Mutating an antibody Fv against the RQC P-site tRNA stabilizing factor

The starting design is an antibody Fv that sets its VH CDR-H3 loop against the RQC P-site tRNA stabilizing factor of a Clostridiales bacterium, with VL alongside. Every structure and change in binding described here is computed by a model, and none is measured.

Target, possibly one domain of the protein: MRIDKFLKVSRIIKRRTIANEAADNGRISVNGKVVKPSYDIKINDIVEIKFGDQTSKFKITAIPTKQSVRTDEVAEMID

Starting Fv: VH: QVQLVQSGAELKKPGSSVKVSCKASGYDYTPPFMNWVKQAPGQGLEWIGRINTNSGKTHYNQDFKDKATLTVDKSTNTAYMELSSLRSEDTAVYYCARSDIFLIDDWGQGTLVTVSS VL: DIQMTQSPSTLSASVGDRVTITCKASENSGSLLSWYQQKPGKAPKLLIYGNSYLETGVPSRFSGSGSGTDFTLTISSLQPDDFATYYCGQRTSSPVTFGQGTKVEVK

Numbering is sequential along each chain. VH Ile101 and Phe102 lie on a nonpolar patch that includes target Ile13, Ile49 and Phe51, while VH Asp105 pairs with target Lys14 and Arg15. VL contacts the helix bearing target Thr17 and Ile18, as well as target Asp53 and Gln54. Each candidate is compared with the parent sequence, the best design so far.

The first candidate has aspartate in place of VL Ser94, in CDR-L3. The predicted effect on binding is neutral. Serine touches target Gln54 and makes a backbone hydrogen bond to target Asp53, whereas aspartate hydrogen-bonds to Gln54. The exchange appears even, and the parent sequence stays.

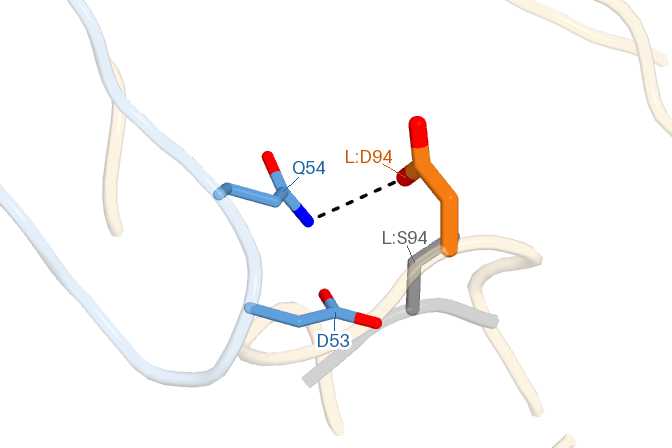
Aspartate (orange) replaces VL Ser94 (gray) beside target Asp53 and Gln54 (blue). Each close-up shows one of several predicted models, with close polar atoms joined by dashes; the text follows the consensus of the predictions, so the two can differ.

Phenylalanine in place of VH Tyr29, in CDR-H1, is classed by the model as affinity-neutral. Tyrosine rests against target Arg11, and phenylalanine finds no lasting contact, so that interaction seems to contribute little here. Tyrosine is retained.

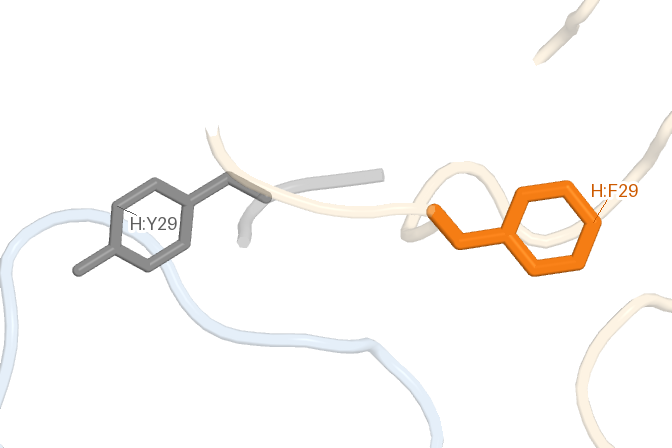
Phenylalanine replaces VH Tyr29, with the old binder overlaid on the new pose and no target residue within range.

With tyrosine in place of VH Asp100, in CDR-H3, the Fv is expected to bind less avidly than the parent sequence. Aspartate touches target Ile13 and hydrogen-bonds to the backbone of target Lys14. The ring spreads over target Arg11 through Lys14 but loses that bond, and VH Phe102 leaves target Ile18 and Ala22. Broader contact apparently cannot replace a well-placed carboxylate, and aspartate stays.

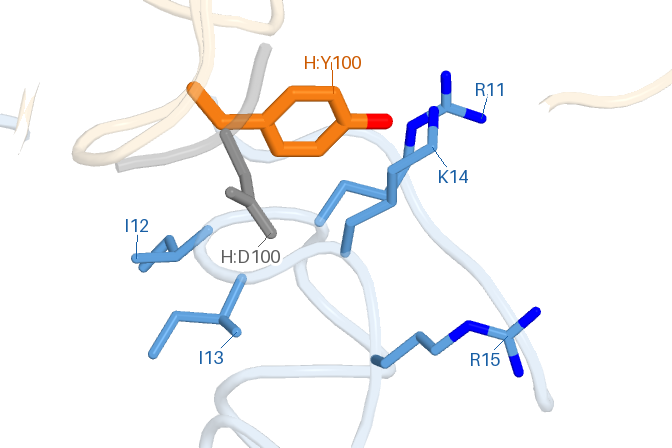
Tyrosine replaces VH Asp100 beside target Arg11 through Arg15.

According to the prediction, aspartate in place of VH Asn52, in CDR-H2, makes the Fv no better or worse at holding the target. Asparagine grazes target Met77 and Asp79, and aspartate grazes only Met77. The position seems peripheral and is left unchanged.

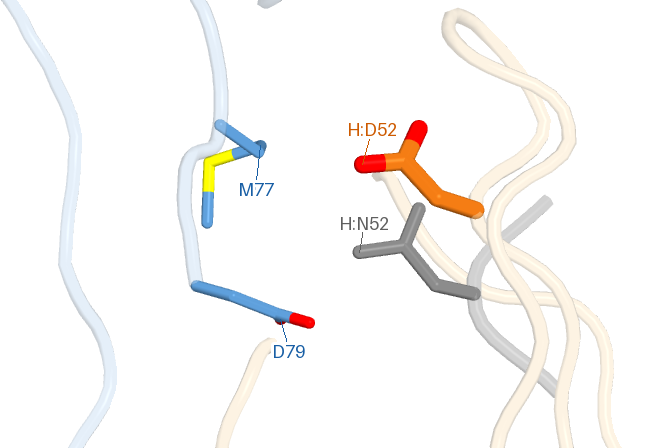
Aspartate replaces VH Asn52 near target Met77 and Asp79.

Proline in place of VL Leu32, in CDR-L1, is a large improvement for predicted binding. Leucine only brushes target Ile18 and Glu21, and proline only brushes target Phe51. Elsewhere, VL Thr92 gains a backbone hydrogen bond with target Asp53, while VH Phe102 loses contact with target Ile13, Ala22 and Ile49. Proline restricts the backbone and may help the loops settle, but the contacts do not explain so large a gain. This candidate becomes the parent sequence.

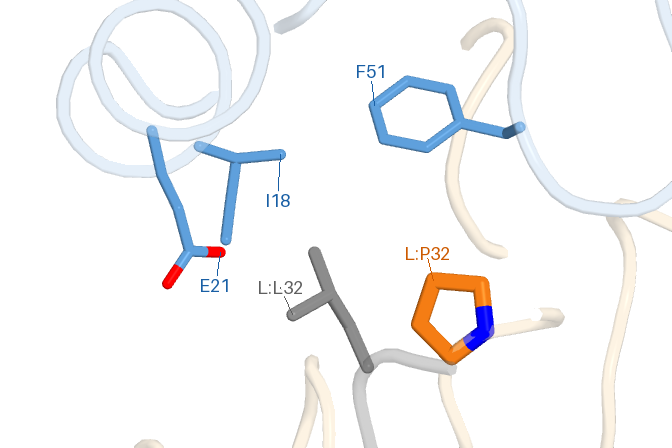
Proline replaces VL Leu32 near target Ile18, Glu21 and Phe51.

Between this parent sequence and a candidate with glutamine in place of VH Asp105, in CDR-H3, the better predicted binder is the parent by far. Aspartate forms salt bridges with target Lys14 and Arg15, which a neutral amide cannot do. With glutamine the model finds no reliable binding arrangement, suggesting that this charge anchors the complex.

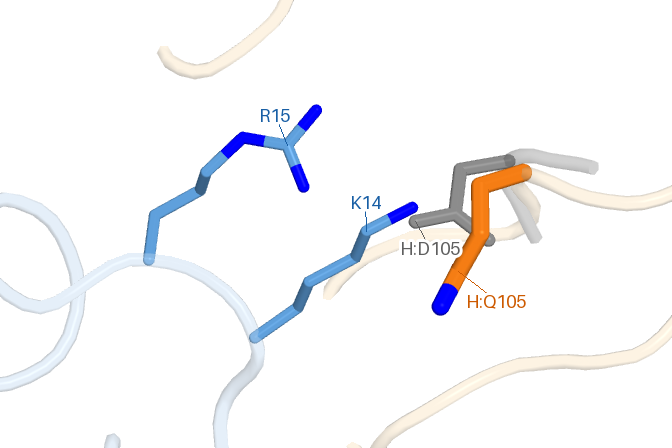
Glutamine replaces VH Asp105 beside target Lys14 and Arg15.

The computed effect of lysine in place of VH Thr30, in CDR-H1, is strongly detrimental. Threonine lies at the edge of contact with target Arg70, and the lysine candidate cannot be placed confidently on the target. Repulsion between positive charges is a plausible cause. Threonine stays.

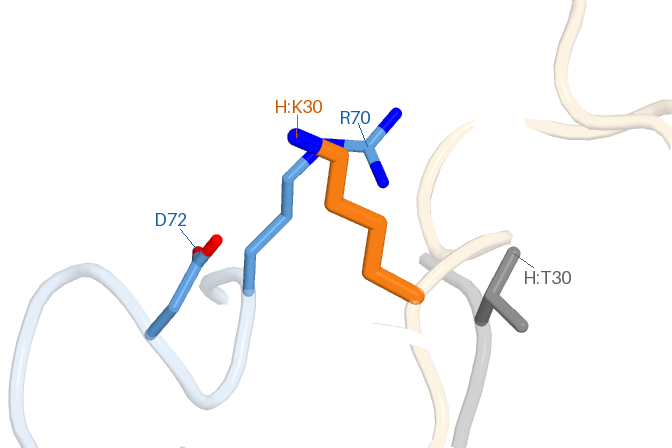
Lysine replaces VH Thr30 near target Arg70 and Asp72, with the candidate overlaid on the earlier pose.

Asparagine in place of VH Asp28, in the same loop, is predicted to be sharply affinity-reducing. The salt bridge to target Arg11 gives way to a glancing contact with target Arg70, and VL Thr92 loses its bond with target Asp53. Since the two side chains are similar in size, charge probably makes the difference. Aspartate is kept.

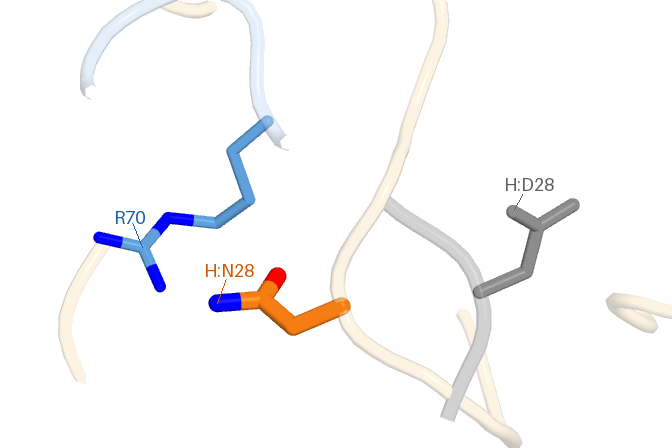
Asparagine replaces VH Asp28 near target Arg70, with the old binder overlaid on the new pose.

With glutamate in place of VH Tyr29, the Fv should, by the model, bind far less avidly. In this parent sequence tyrosine lies against target Arg11, Ser68 and Val69, whereas glutamate merely skims the first two. VL Arg91 and Thr92 also lose hydrogen bonds to the target. Given that phenylalanine is tolerated in the starting design, the position may prefer a ring to a negative charge. Tyrosine remains.

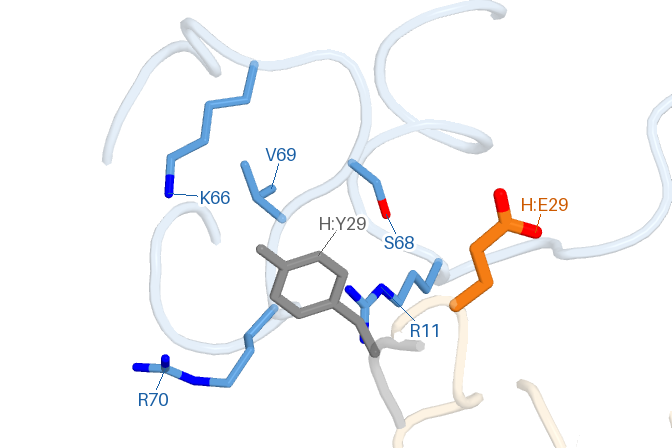
Glutamate replaces VH Tyr29 near target Arg11, Lys66, Ser68, Val69 and Arg70.

The prediction is that valine in place of VL Thr92, in CDR-L3, makes the Fv much worse at holding the target. Both residues touch target Phe51, but threonine's backbone hydrogen bonds with target Asp53 and Gln54 disappear. Valine has the same backbone groups, so the effect is presumably indirect, through the loop's position. The mutation is not adopted.

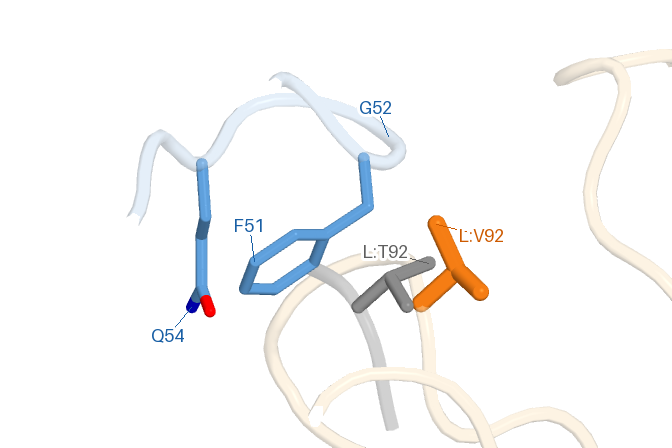
Valine replaces VL Thr92 beside target Phe51, Gly52 and Gln54.

Introduced into CDR-L1, asparagine in place of VL Gly30 is a neutral change for modelled binding. Either residue only just reaches target Arg27 and Gly52, so the added side chain seems to have little to engage. Glycine stays.

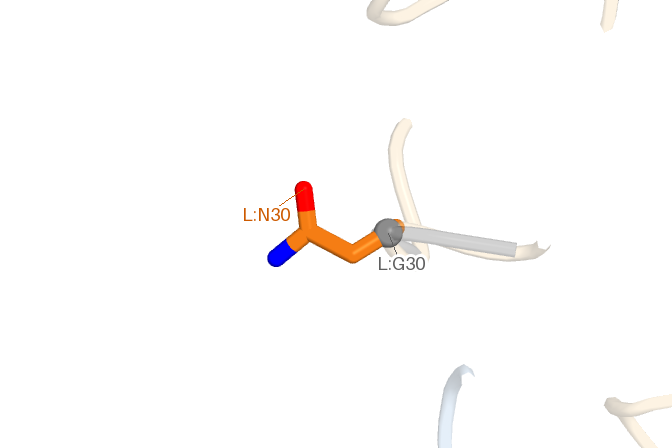
Asparagine replaces VL Gly30, with no target residue close enough to be drawn.

When leucine stands in place of VH Phe102, in CDR-H3, the better predicted binder is the candidate. Phenylalanine contacts target Ile18 and Phe51, while leucine contacts Ile13 and Phe51. Backbone hydrogen bonds appear between VH Ile101 and target Gln54 and between VH Asp28 and target Arg11, and VL Pro32 now rests on Phe51. The smaller hydrophobic side chain may let the loop seat more closely. This is the new parent sequence.

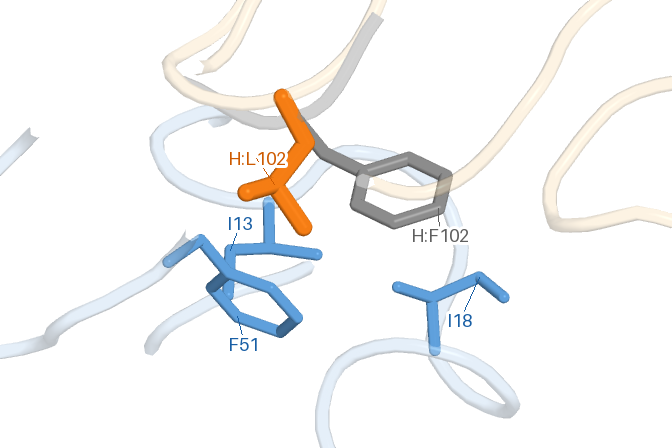
Leucine replaces VH Phe102 among target Ile13, Ile18 and Phe51.

The effect of alanine in place of VH Asp100 on predicted binding is severely detrimental. Aspartate touches target Ile12 and Ile13 and bonds to the target Lys14 backbone, and without it no dependable complex emerges. A larger and a smaller replacement both fall short, which points to the carboxylate itself. Aspartate stays.

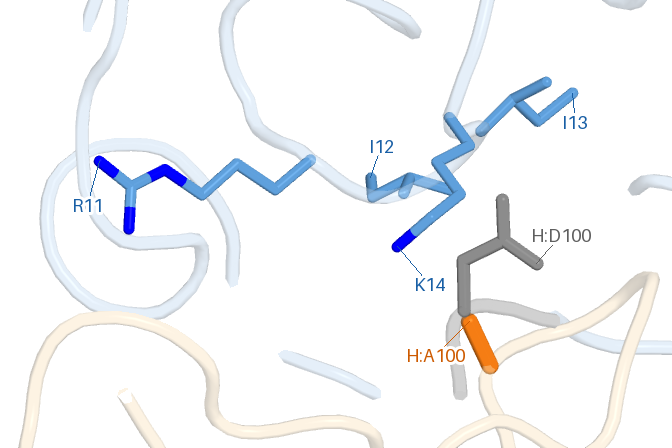
Alanine replaces VH Asp100 beside target Arg11 through Lys14.

Arginine in place of VH Leu102 is classed in the prediction as strongly affinity-reducing. It keeps contact with target Phe51 but shifts from target Ile13 to Ile18, and both VH Ile101 and VL Thr92 lose backbone bonds with target Gln54. A charge is probably costly on this nonpolar patch, and leucine is retained.

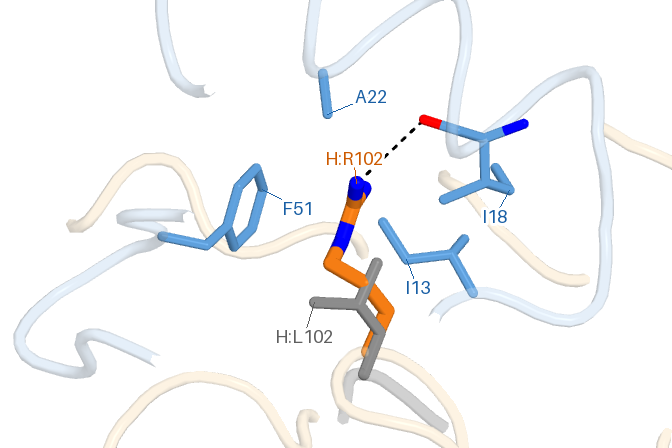
Arginine replaces VH Leu102 among target Ile13, Ile18, Ala22 and Phe51.

With aspartate in place of VH Pro31, in CDR-H1, the Fv is expected to bind more avidly. Proline has no persistent contact, whereas aspartate forms salt bridges with target Arg11 and Lys14. These seem to outweigh the loss of the backbone bond between VH Asp28 and Arg11. The mutation joins the parent sequence.

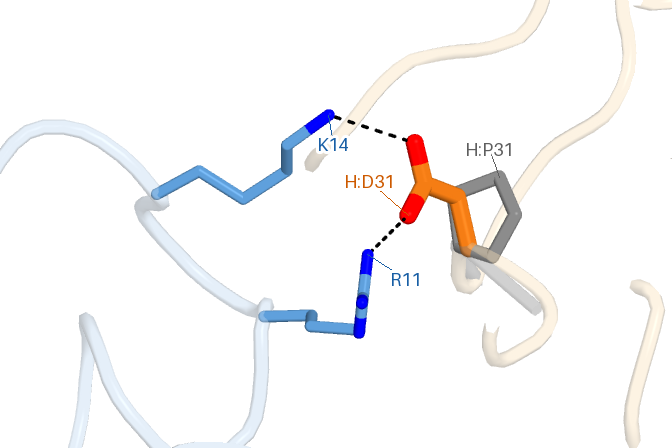
Aspartate replaces VH Pro31 beside target Arg11 and Lys14.

According to the model, valine in place of VL Thr92, tried in this updated parent sequence, leaves the hold on the target about the same. The residue again loses its backbone bonds and now touches target Gln54 instead of Phe51. Several neighboring hydrogen bonds also go, but VL Ser29 gains one with target Gly52. This bond, or the mutations adopted since the earlier attempt, may compensate, so the cost of valine appears to depend on context. Threonine stays.

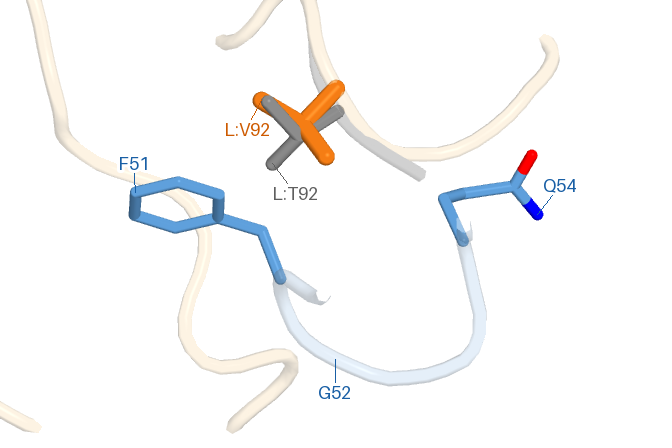
Valine replaces VL Thr92 in the updated parent sequence, beside target Phe51, Gly52 and Gln54.

Tyrosine in place of VH Asn54, in CDR-H2, is a neutral change for computed binding. Asparagine touches target Asp72, while tyrosine covers target Arg70, Thr71 and Asp72 and hydrogen-bonds to the Thr71 backbone. The contacts do not reveal why this brings no gain, and asparagine is kept.

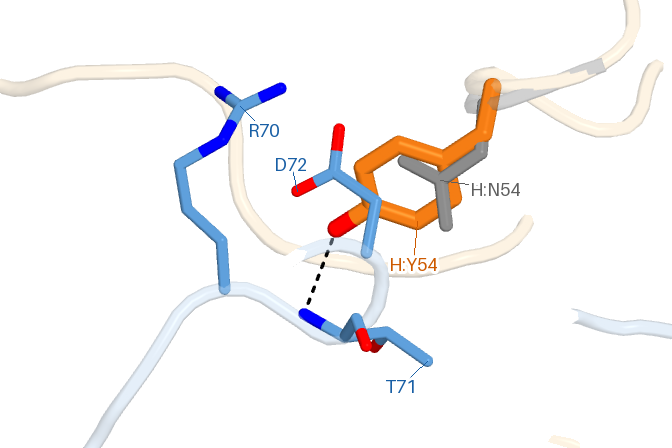
Tyrosine replaces VH Asn54 beside target Arg70, Thr71 and Asp72.

The best design overall carries VL Pro32, VH Leu102 and VH Asp31. Its interface is modelled with confidence, and it is predicted to bind far better than the starting Fv.

Final Fv: VH: QVQLVQSGAELKKPGSSVKVSCKASGYDYTDPFMNWVKQAPGQGLEWIGRINTNSGKTHYNQDFKDKATLTVDKSTNTAYMELSSLRSEDTAVYYCARSDILLIDDWGQGTLVTVSS VL: DIQMTQSPSTLSASVGDRVTITCKASENSGSPLSWYQQKPGKAPKLLIYGNSYLETGVPSRFSGSGSGTDFTLTISSLQPDDFATYYCGQRTSSPVTFGQGTKVEVK

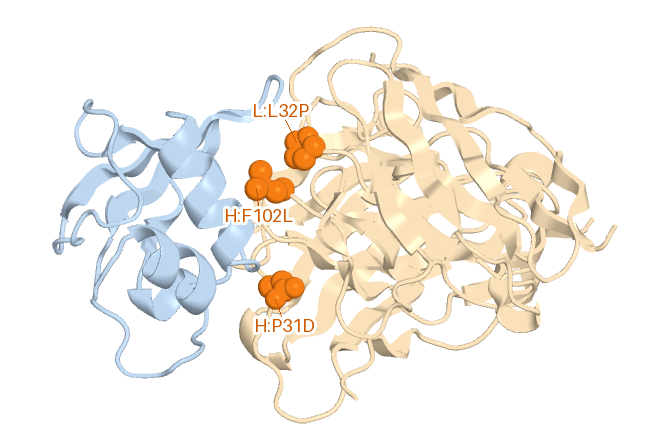
The final complex shows the target in pale blue, the Fv in pale orange and the side chains that differ from the start as orange spheres.

Against this target, the predictions favor carboxylates facing the basic residues Arg11, Lys14 and Arg15. VH Asp28, Asp31 and Asp105 supply salt bridges, and VH Asp100 bonds to the target backbone. The nonpolar patch around target Ile13 and Phe51 calls for hydrophobic side chains, with leucine preferred to phenylalanine at VH 102, beside VH Ile101. The predictions also favor proline at VL 32 and an aromatic ring at VH 29, with threonine the safer choice at VL 92. They argue against removing the acidic anchors, placing lysine at VH 30 near target Arg70, or introducing arginine at VH 102 or glutamate at VH 29. The mutations tried at VH 52 and 54 and at VL 30 and 94 make little predicted difference, even where they add contacts.